# Design review: a minibinder for a Flavobacteriia ABC transporter ATPase

The target was a protein from Flavobacteriia annotated as an ABC transporter ATPase, or possibly one domain of it. Its site combined a largely hydrophobic patch of strands, flanking helices rich in glutamate, and several loops, one near the N-terminus.

Target sequence: MNSQYSNTSPNLPPDSKIWIFQSTRNFNEEEITEIEQKLDSFMREWNAHGTALTGTYAIPYDRFIVVAVDENKAMASGCSIDSMTRQIKLLEEKYNFGLLNRMLVSYKIDEEIITIPLSEFKQKVKANQIPDEASVFHNGITKLSDFEESWESPLHESWVKHLLQVGLN

Starting 80-residue minibinder: MKTVREIVEELFEKLRNPPDPIDKPGPNFADAEPPETLEEARALYARLKAARKASGGKNERIDRPYRFAKRILKAYEAEQ

Here is the predicted structure of the unmutated complex.
């Protein structure tokens, strides 16, 4: 086996495509073990039209699943993306994490991540009930460079500032 | 029934051959040996726990080894 795996597989390019799935709660140790087993296996066989994809995943904060692919070598197809989504759906159906629920918002205060419905989040922001020091997650980003720069941002420097449309109401 | 050493070797092999990481610096285990004693497992875990705290829990090159080091430590502790 090639012992230089981490040395010969350098950082994914910043234009790598990503998908971010959030859980409504932190994963416990058994859940993380299963996520790793399923996704390690999936990444070994993930392909587009029979060509292996250069993909990986991460589990930030034990609460998110981030999938990334370097499309400079082989581009993900619609079927490739469907197969990835199916893996996420199987985990969701077993554990009810909320991984596919796009109407949830996560934010972080100190080291605690809180996940609530978007409608409730908007109400709290307008009512000034989210602390100024909070960070908000932007799970709609699609590039690895954006994940490193702006996936989590202070509340008033985030996508949330557009919800507070002072001039438009 | 697997021995503790067999469990530890299997877990450590996952550290030597990780999936391609998201771009971040982190430790390299390709040429490392698994801990052979409870004391060595404690030291490995403590180092990775500190690294994870310093990185904030969002660096998979650290987070994955931290998780496997914890499992290795638990395997040795269960033998005690």
């Amino acid at each position: 086996m090639n012992s230089q795996y981490s040395n010969t597989s350098p950082n994914l390019p910043p234009d790598s495509k990503i998908w971010i799935f959030q859980s409504t709660r932190n994963f416990n140790e058994e859940e993380i073990t299963e996520i790793e087993q399923k996704l390690d296996s999936f990444m070994r066989e993930w392909n587009a039209h029979g060509t292996a994809l250069t993909g990986t995943y991460a589990i930030p904060y034990d609460r998110f699943i981030v999938v990334a692919v370097d499309e400079n070598k082989a581009m993900a197809s619609g079927c490739s993306i469907d197969s990835m989504t199916r893996q996420i759906k199987l985990l969701e159906e077993k554990y009810n994490f909320g991984l596919l629920n796009r109407m949830l918002v996560s934010y972080k205060i100190d080291e605690e991540i809180i996940t609530i419905p978007l409608s409730e989040f908007k109400q709290k922001v307008k009512a000034n009930q989210i602390p100024d020091e909070a960070s908000v997650f932007h799970n709609g980003i699609t590039k690895l460079s954006d994940f490193e720069e702006s996936w989590e941002s202070p509340l008033h420097e985030s996508w949330v500032k557009h919800l507070l449309q002072v001039g438009l109401n | 029934m697997k021995t503790v050493r067999e469990i530890v070797e299997e877990l450590f092999e996952k550290l030597r051959n990780p999936p391609d990481p998201i771009d971040k610096p982190g430790p390299n285990f390709a040429d490392a040996e698994p801990p052979e004693t409870l004391e060595e497992a404690r030291a490995l875990y403590a180092r990775l726990k500190a690294a994870r705290k310093a990185s904030g829990g969002k660096n998979e090159r650290i987070d994955r080894p931290y998780r496997f080091a914890k499992r290795i430590l638990k395997a040795y502790e269960a033998e005690q």

All structures and binding effects described here were computed, and none was measured in an experiment.

In the starting complex, binder Ile22 lay against target Thr56, Ala58, Val66, Ala68 and Leu144. The binder loop holding Gly57 and Lys58 met target Tyr61, and basic residues on the binder's third helix faced target Glu29, Glu36 and Asp40. Each mutant carried one or more swaps in the binder and was compared with its parent, the best design up to that point, called the baseline.

## Glycine 57 to arginine

Swapping glycine 57 to arginine was predicted to strongly disfavor complex formation. Gly57 had made a backbone-to-backbone hydrogen bond with target Tyr61. The mutant could not be placed reliably on the target, so no new contacts explained the loss, and the starting design remained the baseline.

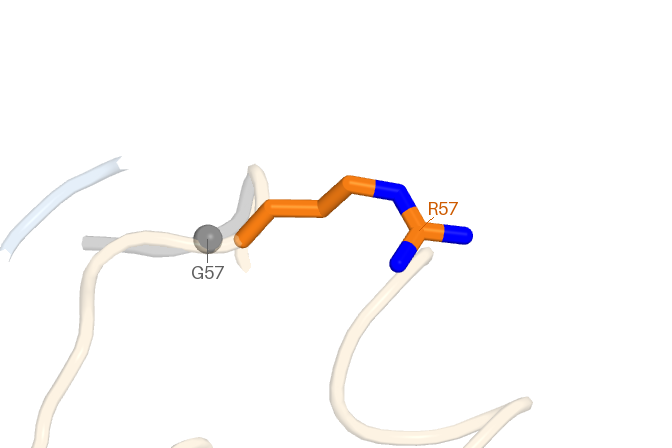
Glycine 57 to arginine, overlaid on the earlier pose, with the old residue gray and the new one orange; target residues, blue in close-ups, were too distant to draw. These views use one predicted model apiece and draw its polar contacts as dashes; the text counts only contacts that most of the models share.

## Aspartate 23 to asparagine

With aspartate 23 changed to asparagine, the mutant was expected to outperform the baseline as a binder. Asp23, in a loop, had sat near the like charge of target Glu148, whereas Asn23 only grazed Glu148 and Asn11. Removing that repulsion probably outweighed the loss of a hydrogen bond from the binder's Lys24 backbone to target Asn11. The swap was carried forward.

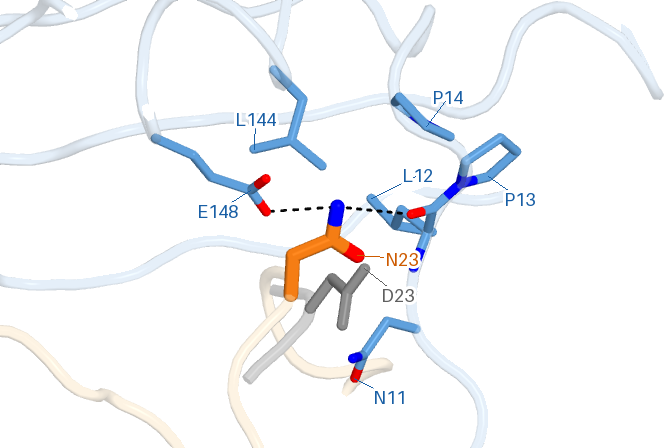
Aspartate 23 to asparagine, with target Asn11, Leu144 and Glu148 among its neighbors.

## Glycine 57 to arginine, revisited

This time, glycine 57 to arginine gave predicted binding about on par with the baseline. Arg57 kept the backbone bond to target Tyr61, rested against that residue and hydrogen-bonded to the backbone of target Glu111. The added contacts brought no clear gain, and the swap was not kept.

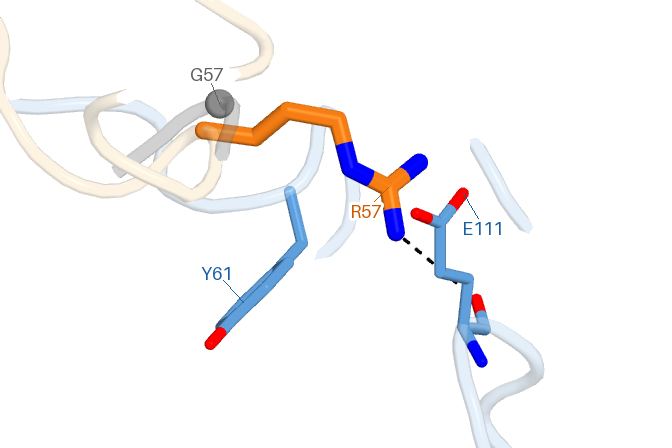
Glycine 57 to arginine, beside target Tyr61 and Glu111.

## Lysine 58 to isoleucine

Lysine 58 to isoleucine weighed heavily against complex formation in the prediction. Lys58 had leaned on target Tyr61 and formed a salt bridge with Glu152, despite the like charge of target Lys108 nearby. Isoleucine could not supply that bridge, which may be why no dependable binding mode emerged. Lysine stayed.

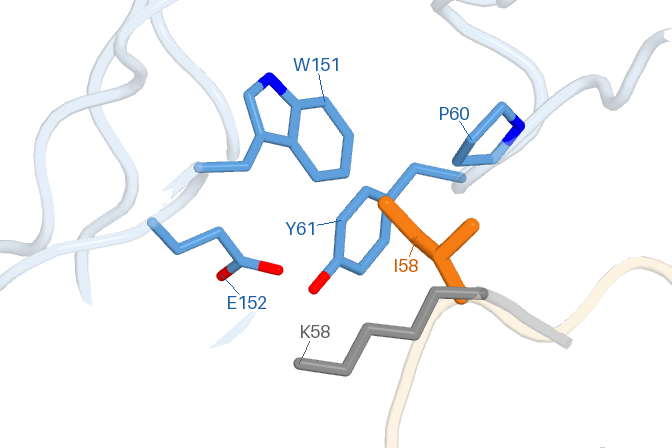
Lysine 58 to isoleucine, overlaid on the earlier pose, with target Pro60, Tyr61, Trp151 and Glu152.

## Lysine 14 to phenylalanine and glycine 57 to arginine

Pairing lysine 14 to phenylalanine with glycine 57 to arginine left the baseline as the far better predicted binder. Lys14, on the first helix, had been near the like charge of target Arg44, and Gly57 had bonded to target Tyr61. The mutant's placement was uncertain. Since Arg57 alone had been neutral on this baseline, Phe14 or the combination was the likelier cause. Neither swap was kept.

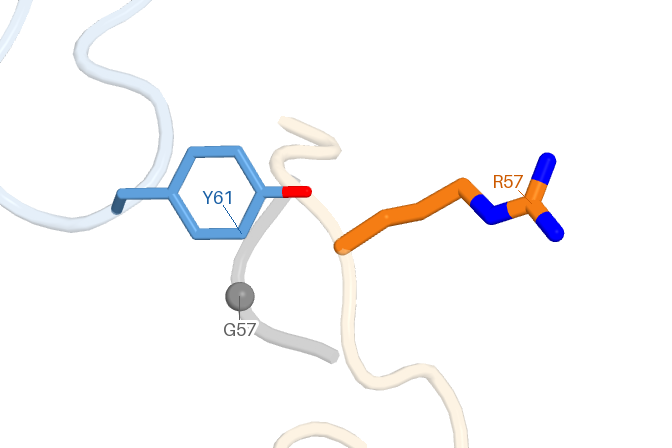
Glycine 57 to arginine in the double mutant, overlaid on the earlier pose beside target Tyr61.

## Arginine 47 to methionine

The arginine 47 to methionine mutant was predicted to bind more loosely than the baseline. Arg47, on the second helix, had rested against target Met1, while methionine found no lasting partner. Arginine's longer reach may have mattered, and it was retained.

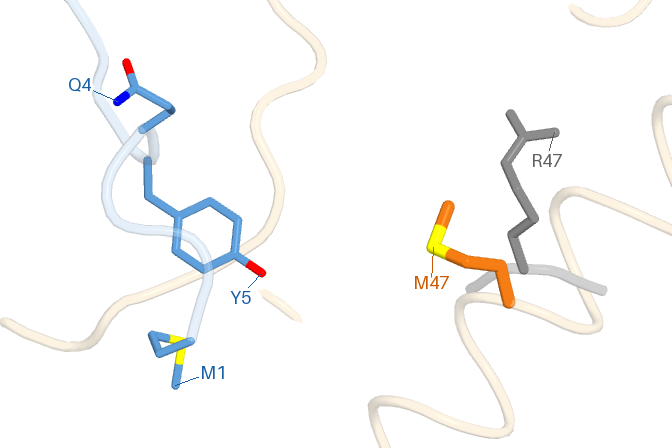
Arginine 47 to methionine, with target Met1, Gln4 and Tyr5.

## Lysine 74 to methionine

Lysine 74 to methionine was computed to disfavor the complex. Lys74, on the third helix, had formed a salt bridge with target Glu29. Methionine, similar in shape but neutral, held no consistent contact, suggesting that the charge was what counted. The swap was dropped.

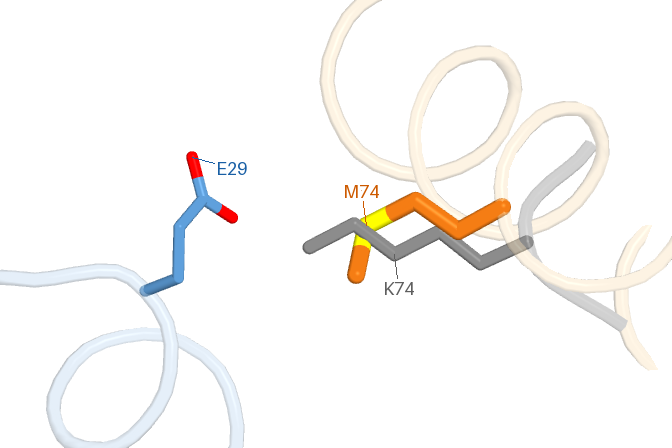
Lysine 74 to methionine, opposite target Glu29.

## Phenylalanine 68 to leucine

Against the phenylalanine 68 to leucine mutant, the baseline was expected to be much the better binder. Phe68, on the third helix, had only brushed target Glu36. Leucine made no persistent contact, and binder Arg61 lost its hydrogen bond to target Asn11. So faint a direct contact hardly explained the drop, although the ring may have supported the binder's own packing. Phenylalanine stayed.

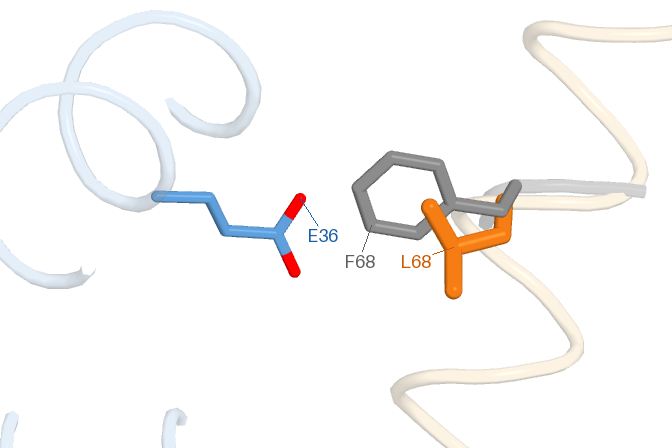
Phenylalanine 68 to leucine, near target Glu36.

## Phenylalanine 29 to arginine and glutamate 60 to aspartate

Phenylalanine 29 to arginine with glutamate 60 to aspartate gave far looser predicted binding. Phe29, in a loop, had lain against target Tyr5. Glu60, on the third helix, had touched target Ala58 and hydrogen-bonded to the Ile59 backbone, despite the nearby negative charge of target Glu36. The mutant had no trustworthy docked structure. Losing the ring, shortening the acid or both could have been responsible, and neither swap was kept.

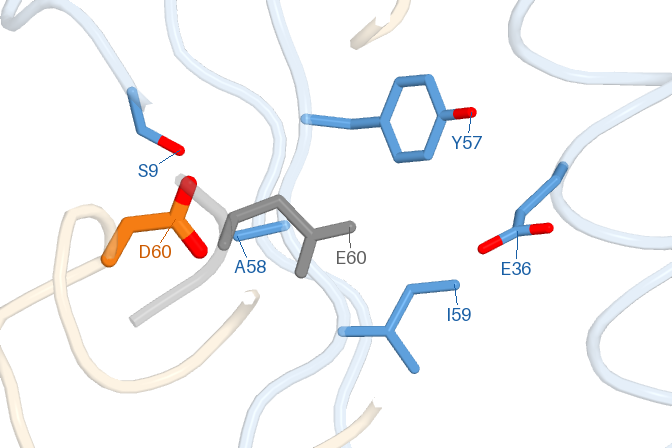
Glutamate 60 to aspartate, with target Glu36, Tyr57, Ala58 and Ile59 among its neighbors.

## Lysine 14 to serine and arginine 64 to tyrosine

Together, lysine 14 to serine and arginine 64 to tyrosine were predicted to sharply disfavor complex formation. Serine removed a like charge near target Arg44, but tyrosine replaced a third-helix arginine that had salt-bridged to target Asp40 and hydrogen-bonded to Tyr57. The mutant's pose was unresolved, and neither swap was tested alone, so the cause remained open. The baseline stood.

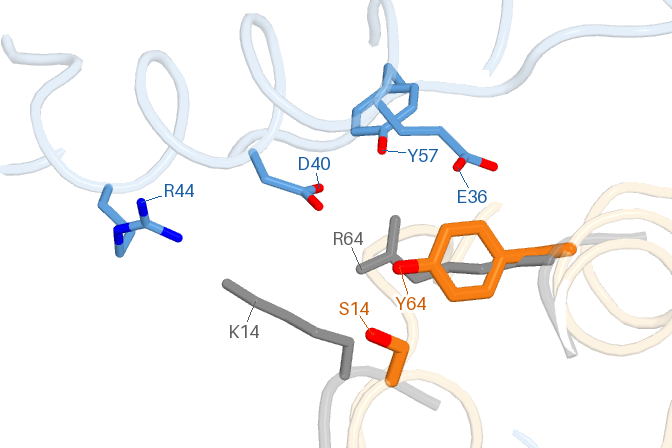
Arginine 64 to tyrosine and lysine 14 to serine, with target Glu36, Asp40, Arg44 and Tyr57.

## Lysine 58 to valine

Changing lysine 58 to valine left the baseline as the better predicted binder. Valine still lay against target Tyr61 but lost the salt bridge to Glu152. Along with the isoleucine result, this suggested that a branched hydrophobic side chain could not replace the charge pair, even with the repulsion from target Lys108 gone. Lysine was retained.

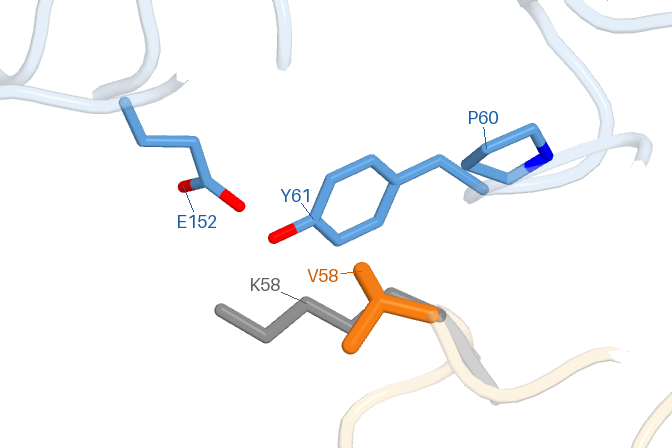
Lysine 58 to valine, with target Pro60, Tyr61 and Glu152.

## Proline 21 to serine

The proline 21 to serine mutant was predicted to bind more tightly than the baseline. Pro21, in a loop, had skimmed target Pro10, Asn11, Leu12 and Thr56, whereas Ser21 formed backbone-to-backbone hydrogen bonds with Pro10 and Leu12. Serine has the backbone NH that proline lacks, which probably allowed the two loops to pair.

Binder Asp20 also gained contact with target Leu12, and binder Asn28 a hydrogen bond to target Thr8. In exchange, binder Ile22 lost contact with target Thr56 and Ala68, and binder Arg64 lost its bridge to target Asp40. Ser21 joined Asn23 in the baseline.

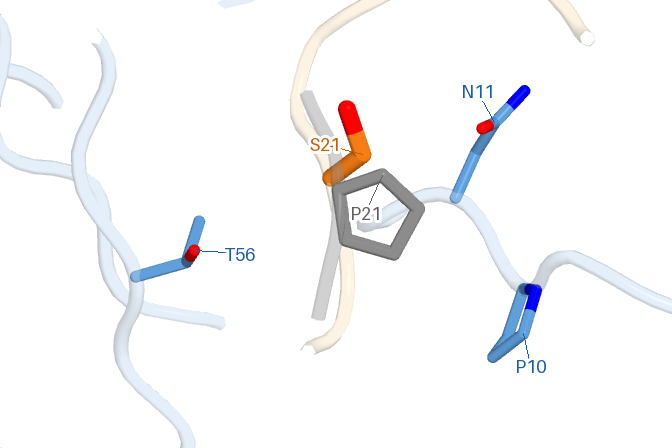
Proline 21 to serine, with target Pro10, Asn11 and Thr56.

## Arginine 67 to tryptophan

Arginine 67 to tryptophan made complex formation much less favorable in the prediction. Arg67, on the third helix, had lain across target Ile32 and formed a salt bridge with Glu36. No convincing pose emerged for the mutant, perhaps because a bulky neutral ring could not do both jobs. The swap was discarded.

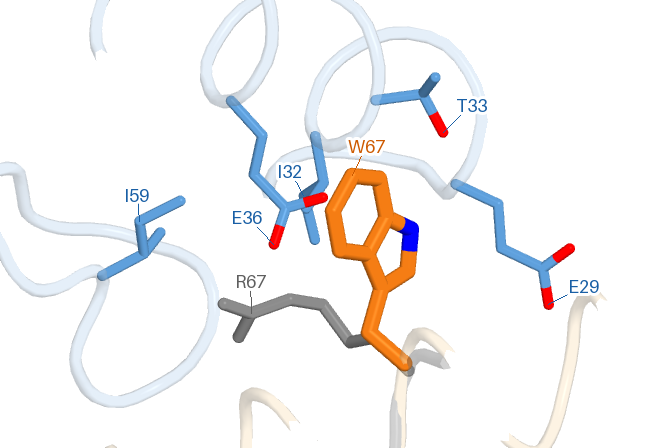
Arginine 67 to tryptophan, overlaid on the earlier pose, with target Glu29, Ile32, Thr33, Glu36 and Ile59.

## Aspartate 20 to proline and glycine 57 to arginine

With aspartate 20 to proline and glycine 57 to arginine combined, the mutant was expected to outperform the baseline as a binder. Pro20 preserved the contact with target Leu12 and the backbone hydrogen bond to Thr56. Arg57 again kept its backbone bond to target Tyr61, added packing there and reached the Glu111 backbone. Proline may have stiffened its loop while arginine widened the interface, but neither was tested alone on this baseline, so neither could take the credit. Both were carried forward.

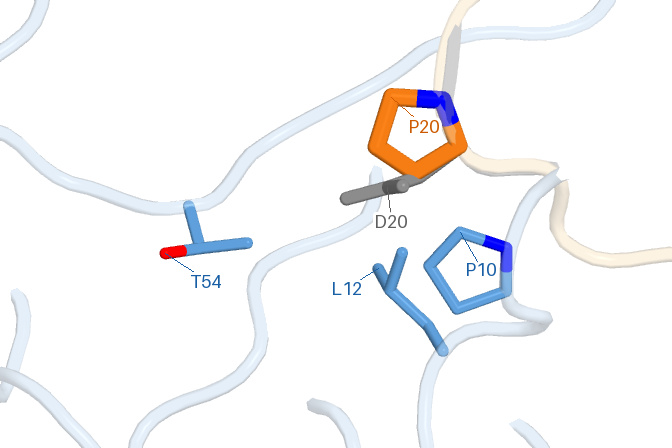
Aspartate 20 to proline, with target Pro10, Leu12 and Thr54.

## Asparagine 23 to methionine

Asparagine 23 to methionine gave much looser predicted binding than the baseline. Asn23 had lightly touched target Asn11 and Phe147. Met23 settled against Phe147, while binder Ile22 lost its own contact with that ring. Methionine seemed to compete with its neighbor for the same hydrophobic surface, and asparagine stayed.

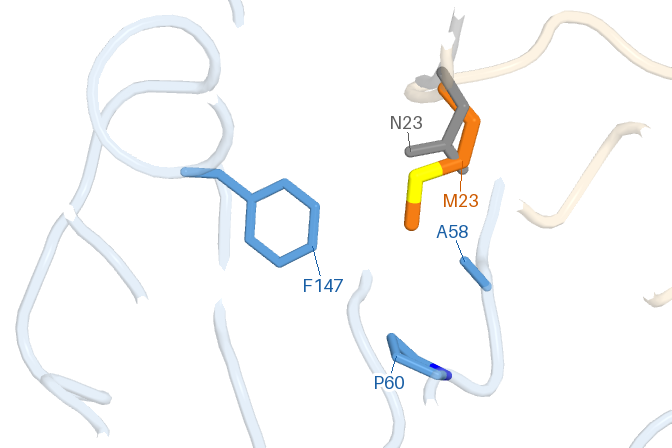
Asparagine 23 to methionine, with target Ala58, Pro60 and Phe147.

## The resulting design

The best design combined aspartate 20 to proline, proline 21 to serine, aspartate 23 to asparagine and glycine 57 to arginine. It was predicted to bind far better than the starting design, with a confidently modelled interface.

Final sequence: MKTVREIVEELFEKLRNPPPSINKPGPNFADAEPPETLEEARALYARLKAARKASGRKNERIDRPYRFAKRILKAYEAEQ

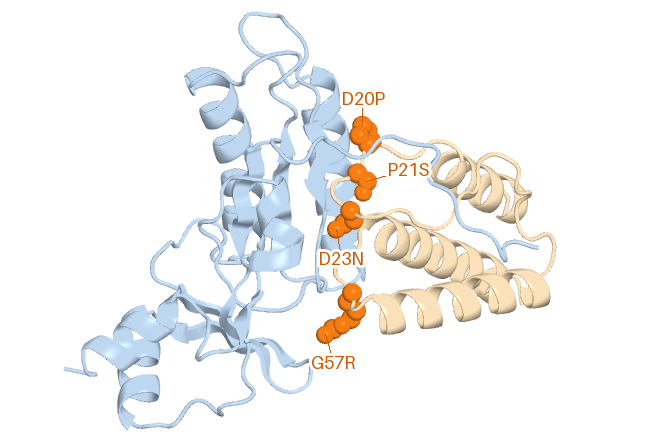
The whole final complex, with the target pale blue, the binder pale orange and the side chains that differ from the start as orange spheres.

## What this target wanted from a binder

The predictions favored a binder loop that paired its backbone with the target's N-terminal loop. Position 21 did better with a free backbone NH, and proline suited position 20, at least alongside Arg57. Hydrophobic Ile22 covered target Ala58, Val66, Leu144 and Phe147. Beside it, position 23 favored a modest, neutral polar side chain over an acid or a long hydrophobic one.

Around that patch, the favored design met target acids with long, basic side chains. Binder Lys58 paired with target Glu152, Arg67 with Glu36 and Lys74 with Glu29, and every neutral replacement tried at those positions weakened predicted binding. Binder Lys24, Arg52, Lys70 and Arg71 also formed salt bridges but were never varied. Position 57 supplied a backbone bond to target Tyr61, and the value of arginine there depended on the surrounding sequence.

The predictions also argued against treating lightly engaged binder residues such as Arg47 and Phe68 as free to change. Binder Lys14, Phe29, Glu60 and Arg64 merited caution too, although they were only ever swapped in double mutants.